# Design review: an antibody Fv against an autophagy-related protein from Euplotes crassus

Target, the Euplotes crassus autophagy-related protein (residues unprefixed): MEDYKSGPLATRKAASKKATDKFPSKIPIICQKSTSSVLPSLAKSKFLIPKSLEVLEFERLIRKRISLDEREAIFFLINGKIMPRKDSTMEQVYEKEKDEDGFLYVIYTEENFIG

Starting Fv (heavy chain H:, light chain L:, each numbered sequentially): VH: QVQLQESGPGLVKPSETLSLTCAVSGHSDSSANDWGWIRQPPGRGLEWIGSITENGNSYTNPSLKSRATISVDTSKNQFSLKLNSVTAADTAVYYCAREAPDSIYLAYWGQGTLVTVSS VL: DIQLTQSPSFLSASVGDRVTIICRASQGIGRLLAWYQQKPGKAPKLLIYAASNLQSGVPSRFSGSGSGTEFTLTISSLQPEDFATYYCQQELSNTETFGQGTKVEIK

This is the structural model for those sequences.
């Protein structure tokens, strides 16, 4: 699992700014499996997601990418701690919870994440 | 810049197996996209056949599940459809398609290939 | 299975007209709906994703709206090149369902 916060802040800011300048209707997200999770890992962690997409719709994207059966549970933790409302837009979550570097950091896990 | 090209026989006899391959070129740096097969009988609407992830997990239209097999060969950057026991009802234009980066929606389509099932 | 029903099935309109096509889902699908355009002899082309987001390279006269069970594709000023069949598609379930299509004829 890559540590996307290990590099210099200025470099990370430049990357997110390049993405949002090129695609102003989208938000840059880093999404990774929780380190304690048994769910499948994503092949990539960086996403550009439409601002108007709801959390539920982003969940569907991730389920499809990890081939998760519709009966299996998945939960998102923003910044590893905050469970977003499913009917919130990704823009609402981004503006409230984005990192200083301009990325939104999301961890996914199965129901057993209270470690 | 992603390009898709379907290939395979244009004529298949009833009861035989329809076999198609889709070659992908101009590869994007996105590695987590699904590939799909869609068909369209002449003068009719689009019918989703199935999709496959890079991890090899596939989902198939329940009406075709017993007959359809979708596979991917990541080393050759291509994916395939086999449809067993075909009938005239399987005559259609067959499309392969791929999702856009960070999307579940099919942004890249091949040009389609007509497969006719006839004696 | 989620069924998608488009209306109208056929539509004839003049250049410059405002055209509206409706897609209804048999159950709520959030905004997990796309619109495709297909011209005769060509592959479908993605126009709108996630109900309302315009795909890159698609003219701004196309727009989408809706959520839940009812969705609308609008062409604000019909052009000759918009003669095509339009399909909606849902992505909530793993079974990716298309609507039956709406054919738009230009007069």
């Amino acid at each position: 699992m890559e540590d996307y916060k290990s590099g210099p802040l200025a470099t990370r800011k430049a990357a997110s700014k390049k993405a949002t300048d090129k695609f102003p209707s989208k938000i840059p997200i880093i999404c990774q499996k929780s380190t304690s999770s048994v769910l499948p890992s994503l092949a990539k962690s960086k996403f550009l997601i439409p601002k108007s997409l709801e959390v539920l719709e982003f969940e569907r994207l991730i389920r499809k990418r990890i081939s998760l059966d519709e009966r299996e549970a998945i939960f998102f933790l923003i910044n590893g701690k905050i469970m977003p409302r499913k009917d919130s837009t990704m823009e609402q979550v981004y503006e409230k919870e984005k990192d200083e570097d301009g990325f939104l950091y999301v961890i996914y896990t199965e129901e057993n994440f209270i470690g | 810049q992603v390009q898709l090209q379907e290939s395979g026989p244009g004529l298949v006899k009833p009861s035989e197996t329809l076999s198609l391959t889709c070659a992908v070129s101009g590869h994007s740096d996105s590695s987590a996209n699904d590939w799909g097969w869609i068909r369209q009988p002449p003068g009719r609407g689009l019918e989703w056949i199935g999709s496959i992830t890079e991890n090899g997990n596939s989902y198939t239209n329940p009406s075709l599940k017993s007959r359809a097999t979708i596979s991917v060969d990541t080393s050759k950057n291509q994916f395939s459809l086999k449809l067993n026991s075909v009938t005239a009802a399987d005559t259609a234009v067959y499309y392969c398609a791929r999702e856009a980066p960070d999307s579940i929606y099919l942004a890249y389509w091949g040009q389609g290939t007509l497969v006719t099932v006839s004696s | 299975d989620i069924q998608l029903t488009q209306s109208p099935s056929f539509l004839s309109a003049s250049v410059g007209d405002r055209v509206t096509i409706i897609c209804r889902a048999s159950q709520g699908i959030g905004r997990l709906l796309a619109w495709y355009q297909q011209k005769p002899g060509k592959a479908p082309k993605l126009l709108i994703y996630a109900a309302s987001n315009l795909q890159s390279g698609v003219p701004s006269r196309f727009s989408g709206s809706g959520s839940g069970t009812e969705f609308t594709l609008t062409i604000s000023s019909l052009q000759p090149e918009d003669f095509a069949t339009y399909y909606c598609q849902q992505e909530l379930s793993n079974t990716e369902t298309f609507g039956q299509g709406t054919k738009v004829e230009i007069k």

All structures and binding outcomes here were computed, not measured.

## Round 1: L:Arg31Tyr/L:Asn53Gly

My read on L:Arg31Tyr/L:Asn53Gly was a predicted loss in affinity against the starting design. In CDR-L1, L:Arg31 had formed salt bridges with target Glu54 and Glu57, while L:Asn53 in CDR-L2 had hydrogen-bonded to Ser52. The variant could not be placed reliably, so blaming the lost charge pairing was only an inference.

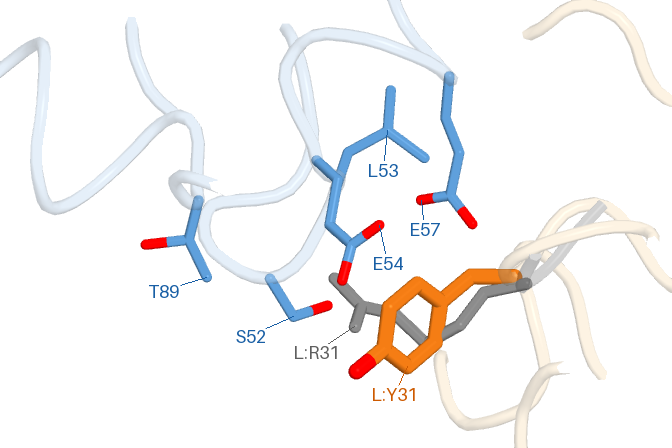
L:Arg31Tyr overlaid on the earlier pose, with the old side chain gray, the new one orange and target residues, including Glu54 and Glu57, blue. These views use one predicted model apiece and draw its polar contacts as dashes; some don't hold up in repeat predictions, and the text doesn't count them.

## Round 2: H:Ile104Leu/L:Gly30Val/L:Glu91Asp/L:Leu92Gln

Modeling suggested that these four mutations loosened binding. H:Ile104 in CDR-H3 had rested against Leu61 and Lys64. In CDR-L3, L:Glu91 had paired with Lys64, and both its backbone and that of L:Leu92 had bonded to Arg60. L:Gly30 had no stable contact. No dependable pose emerged to explain the loss.

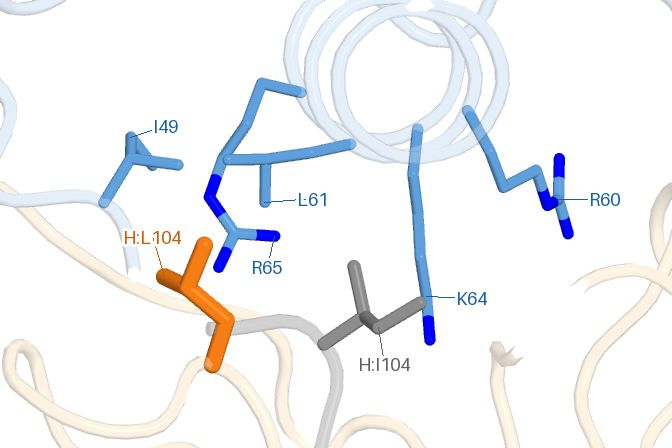
H:Ile104Leu overlaid on the earlier pose, near Leu61 and Lys64.

## Round 3: H:Thr53Gln/H:Asn57Arg

For the H:Thr53Gln/H:Asn57Arg variant, predicted binding improved greatly, and it became the incumbent. In CDR-H2, H:Thr53 had only grazed Lys64 and Ser67, whereas glutamine hydrogen-bonded to the Lys64 backbone. H:Arg57 touched Ser67 less than asparagine had, and L:Asn94 lost its contacts with Glu70. Glutamine's longer reach was a plausible explanation, although neither mutation was tested alone.

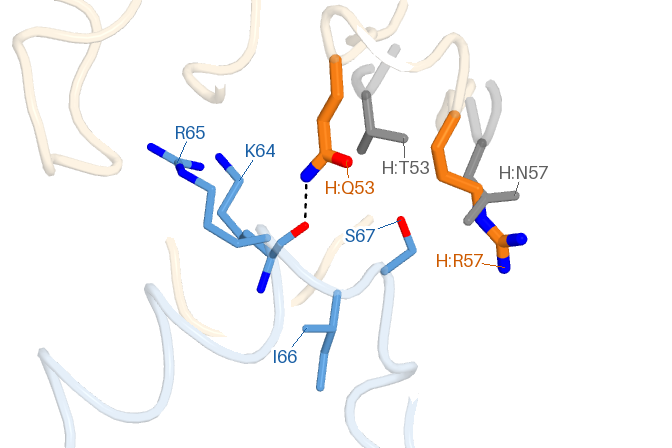
H:Thr53Gln/H:Asn57Arg beside Lys64 and Ser67.

## Round 4: H:Tyr59Trp/H:Asp102Tyr/H:Ser103Thr/L:Leu32Phe

With these mutations introduced, the computed verdict was severe impairment. H:Asp102 in CDR-H3 had made a salt bridge to Lys44 and a hydrogen bond to the Leu48 backbone. Tyrosine lay against Lys46 and Phe47 but made neither polar interaction, probably a poor exchange. H:Thr103 and L:Phe32 preserved their predecessors' contacts, while H:Trp59 lost a marginal one with Ser67.

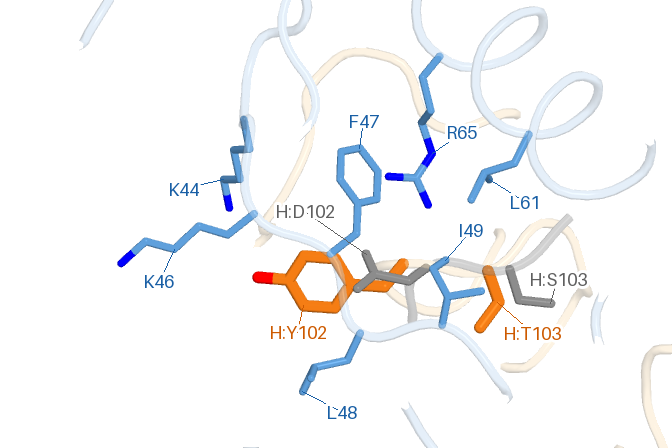
H:Asp102Tyr/H:Ser103Thr near Lys44, Phe47, Leu48 and Arg65.

## Round 5: H:Asn33Pro/H:Tyr59Asp/L:Arg31Lys/L:Leu32Pro

I read this set as a large predicted loss in affinity. H:Asn33 had hydrogen-bonded to Arg65, H:Tyr59 had brushed Ser67, L:Arg31 had paired with Glu54 and Glu57, and L:Leu32 had leaned on Glu57 and Arg60. Proline restricts the backbone and might have distorted both CDR1 loops, but the variant's placement was too uncertain to tell.

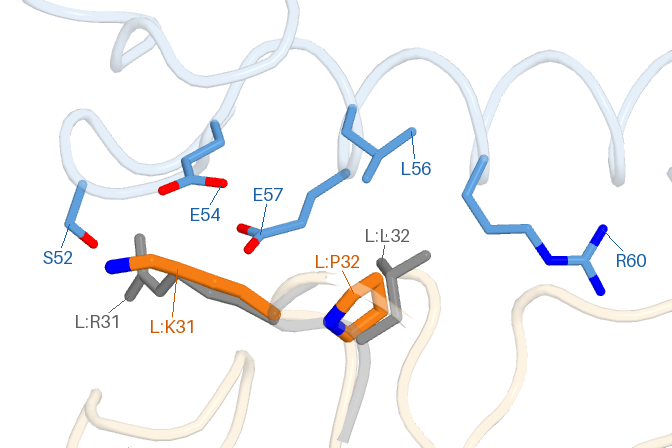
L:Arg31Lys/L:Leu32Pro overlaid on the earlier pose, near Glu54, Glu57 and Arg60.

## Round 6: L:Leu92Lys/L:Ser93Thr

The modeled complex suggested that L:Leu92Lys/L:Ser93Thr tightened binding, and both CDR-L3 mutations were carried forward. L:Lys92 retained the backbone hydrogen bond to Arg60, and L:Thr93 made another where the incumbent's serine had only skimmed Arg60 and Glu70. The pair may have settled the loop into a shape that better presented its backbone to Arg60.

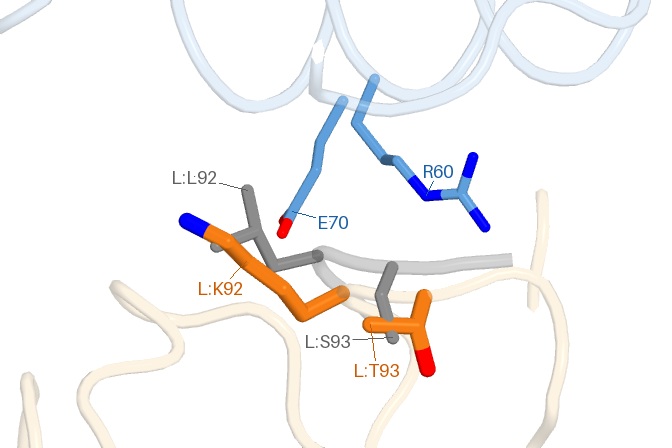
L:Leu92Lys/L:Ser93Thr beside Arg60 and Glu70.

## Round 7: H:Pro101Glu/L:Gly30Tyr/L:Asn53Ile/L:Glu91Ser

For this variant, modeled binding improved, and all four mutations joined the incumbent. L:Tyr30 reached Leu56, where glycine had offered nothing, and L:Ile53 traded the Ser52 hydrogen bond for packing against Pro50. H:Glu101 gained a faint contact with Lys44. L:Ser91 kept the backbone bond to Arg60 but gave up the Lys64 salt bridge, and H:Asn55 lost its bond to Ser67. Added hydrophobic contact may have outweighed these polar losses, though no single mutation could be credited.

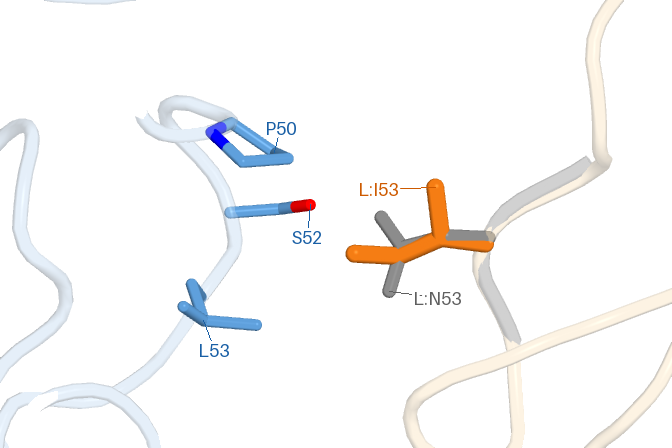
L:Asn53Ile beside Pro50, Ser52 and Leu53.

## Round 8: H:Gln53Tyr/H:Asn55Gln/H:Ser103Asp/L:Thr93Lys

Once these mutations were made, the prediction was much weaker binding. H:Gln53 had by now bonded to both Ser67 and the Lys64 backbone; tyrosine merely rested against them. H:Gln55 reached Ser41 and Ile66, while H:Asp103 and L:Lys93 kept the existing backbone bonds. H:Asp34 switched its salt bridge from Lys64 to Arg65. The new contacts apparently failed to repay the disruption around Lys64.

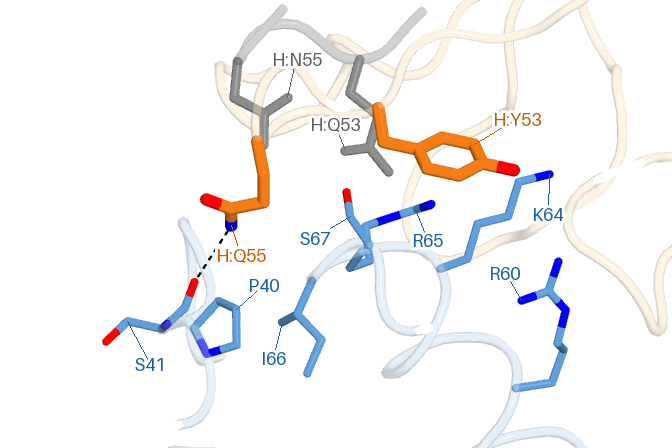
H:Gln53Tyr/H:Asn55Gln near Ser41, Lys64, Ile66 and Ser67.

## Round 9: H:Ser103Ala/L:Arg31Phe

My reading of H:Ser103Ala/L:Arg31Phe was a steep drop in expected affinity. L:Phe31 lay against Glu57, Arg60 and Leu61 but could not replace arginine's salt bridges. H:Ala103 lost the backbone bond to Arg65. The binder shifted, and H:Asp34 and H:Gln53 lost their bonds to Lys64. As in round 1, removing the charge opposite Glu54 and Glu57 was a likely contributor.

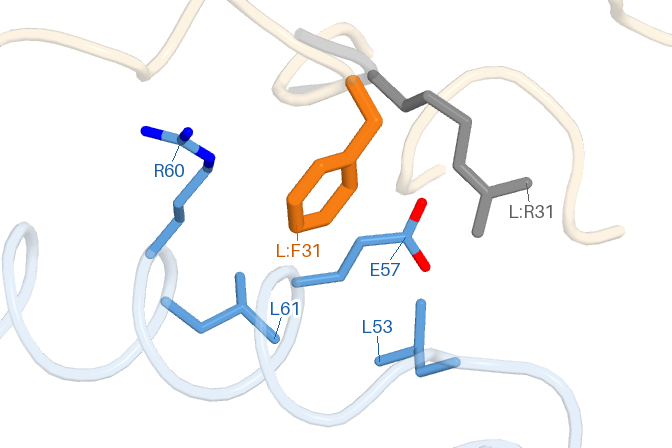
L:Arg31Phe near Glu57, Arg60 and Leu61, with the old binder overlaid on the new pose.

## Round 10: H:Asp34Arg/L:Tyr30Leu/L:Tyr49Arg/L:Ile53Val

The model indicated that this combination loosened binding sharply. In CDR-H1, H:Arg34 replaced a salt bridge to Lys64 with a positive charge near Arg60 and Lys64, presumably causing repulsion. Framework residue L:Arg49 gained bonds to Ser52 and Glu57, but both it and L:Val53 gave up packing against Pro50. L:Leu30 still met Leu56, while L:Arg31 lost several contacts.

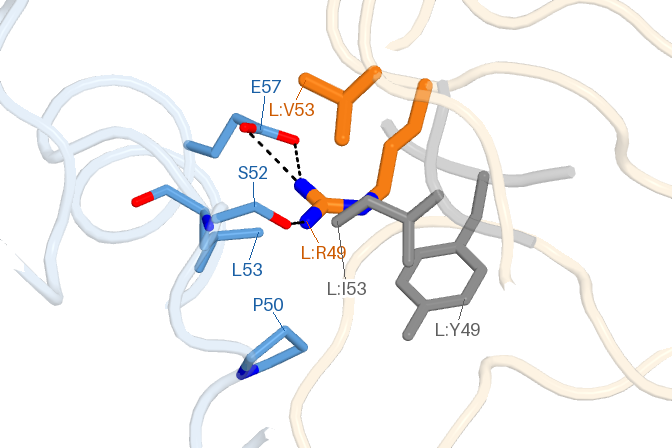
L:Tyr49Arg/L:Ile53Val near Pro50, Ser52 and Glu57.

## Round 11: H:Asn55Leu/L:Arg31Val

For the H:Asn55Leu/L:Arg31Val variant, predicted binding deteriorated. Short, uncharged L:Val31 scarcely reached Glu54 and Glu57. H:Leu55 gained packing against Pro40, Ile66 and Ser67, but H:Gln53 lost its bond to the Lys64 backbone. The extra nonpolar contact seemed insufficient to offset the missing polar interactions.

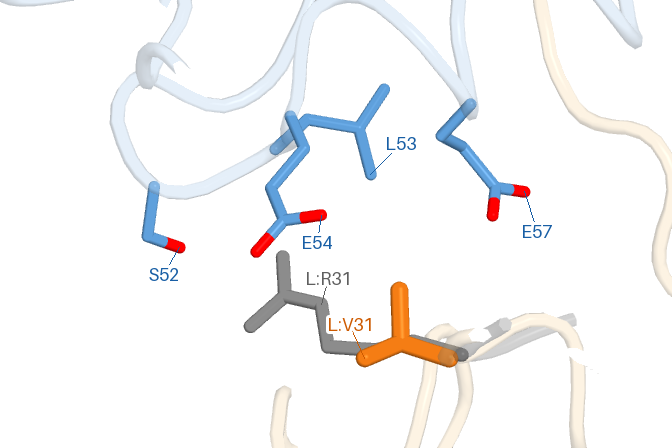
L:Arg31Val near Ser52, Glu54 and Glu57.

## Round 12: H:Asp34Ala/H:Asn55Phe

With H:Asp34Ala/H:Asn55Phe introduced, the computed verdict was no real change, and the incumbent stayed. Alanine gave up the salt bridge to Lys64, and phenylalanine found no lasting partner where asparagine had brushed Ser67. That bridge appeared dispensable, perhaps because H:Glu99 and L:Glu96 also paired with Lys64.

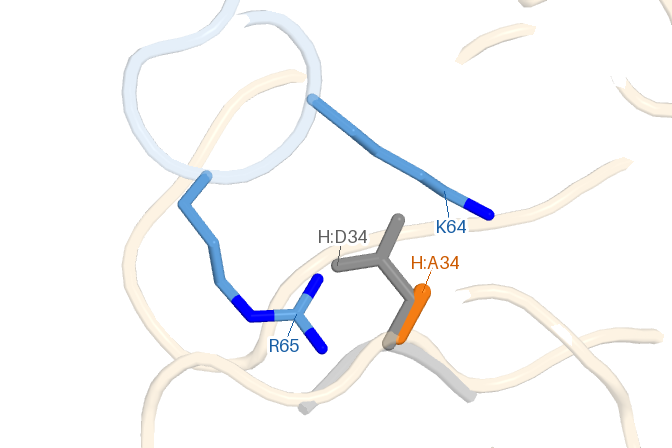
H:Asp34Ala beside Lys64 and Arg65.

## Round 13: H:Ala32Glu/H:Gln53Asp/H:Arg57Leu/L:Ile53Tyr

I took this set to be a large loss in predicted affinity. It altered H:Ala32 at the edge of Arg65, the hydrogen-bonding H:Gln53, H:Arg57 against Ser67 and L:Ile53 against Pro50. Aspartate lacks glutamine's reach and hydrogen-bond donor, but without a trustworthy pose the cause remained open.

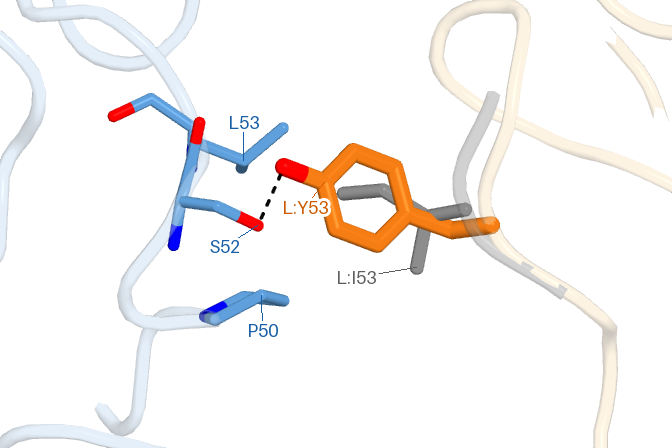
L:Ile53Tyr near Pro50, Ser52 and Leu53.

## Round 14: L:Leu32Asp/L:Asn94Asp

The modeled complex suggested that L:Leu32Asp/L:Asn94Asp greatly weakened binding. L:Asp32 gained a salt bridge to Arg60 but lost leucine's packing against Glu57, and L:Asp94 lost the hydrogen bond to Arg60. Farther away, H:Asp102 left Lys44, Phe47 and Leu48 for Lys26. Placing an acid near Glu57 may have unsettled the wider interface.

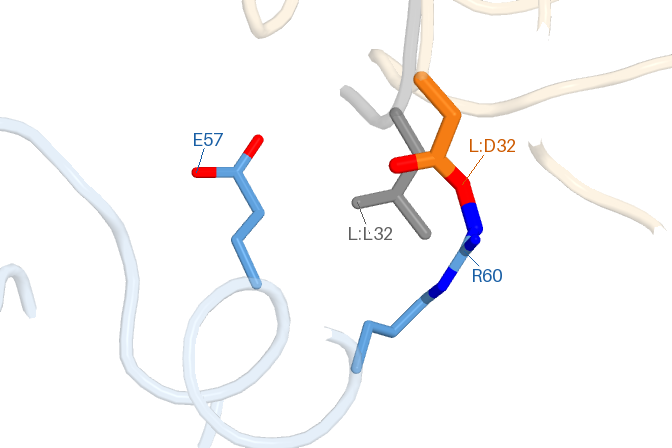
L:Leu32Asp beside Glu57 and Arg60.

## The resulting design

The round 7 variant was best overall, with predicted binding far better than the start and a confidently modeled interface. It carried H:Thr53Gln/H:Asn57Arg/H:Pro101Glu and L:Gly30Tyr/L:Asn53Ile/L:Glu91Ser/L:Leu92Lys/L:Ser93Thr.

Final Fv: VH: QVQLQESGPGLVKPSETLSLTCAVSGHSDSSANDWGWIRQPPGRGLEWIGSIQENGRSYTNPSLKSRATISVDTSKNQFSLKLNSVTAADTAVYYCAREAEDSIYLAYWGQGTLVTVSS VL: DIQLTQSPSFLSASVGDRVTIICRASQGIYRLLAWYQQKPGKAPKLLIYAASILQSGVPSRFSGSGSGTEFTLTISSLQPEDFATYYCQQSKTNTETFGQGTKVEIK

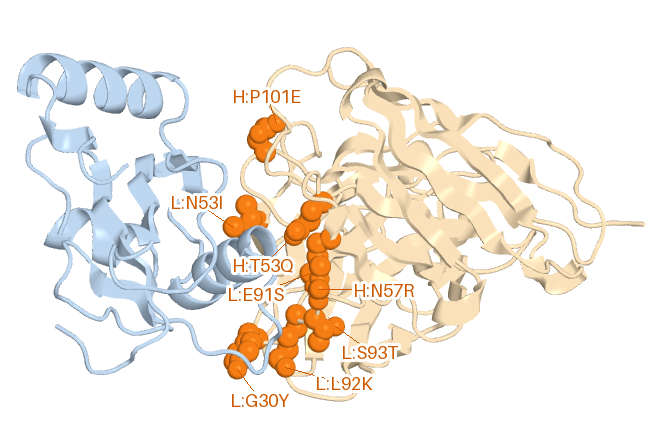
The final complex, with the target pale blue, the binder pale orange and side chains changed from the start as orange spheres.

## What the predictions favored

Every round combined mutations, so individual preferences remained inferences. The predictions favored acids facing the target's basic residues: H:Glu99 at Lys64 and Arg65, L:Glu96 at Lys64, and H:Asp102 at Lys44. Opposite Glu54 and Glu57 they favored L:Arg31; every variant replacing it fared worse.

Hydrogen bonds came from the long amide of H:Gln53 to Lys64 and Ser67, the H:Ser103 backbone to Arg65, and L:Asn94 and the CDR-L3 backbone to Arg60. L:Lys92 also paired with Glu70 in the final model. Hydrophobic or aromatic side chains suited H:104 against Leu61, L:30 against Leu56, L:32 against Glu57 and Arg60, and L:49 and L:53 against Pro50.

Alanine appeared tolerable at H:34. The predictions disfavored combinations that put a positive charge there, prolines in the CDR1 loops, acids at L:32 and L:94, or aromatic rings in place of the polar anchors H:Gln53, H:Asp102 and L:Arg31.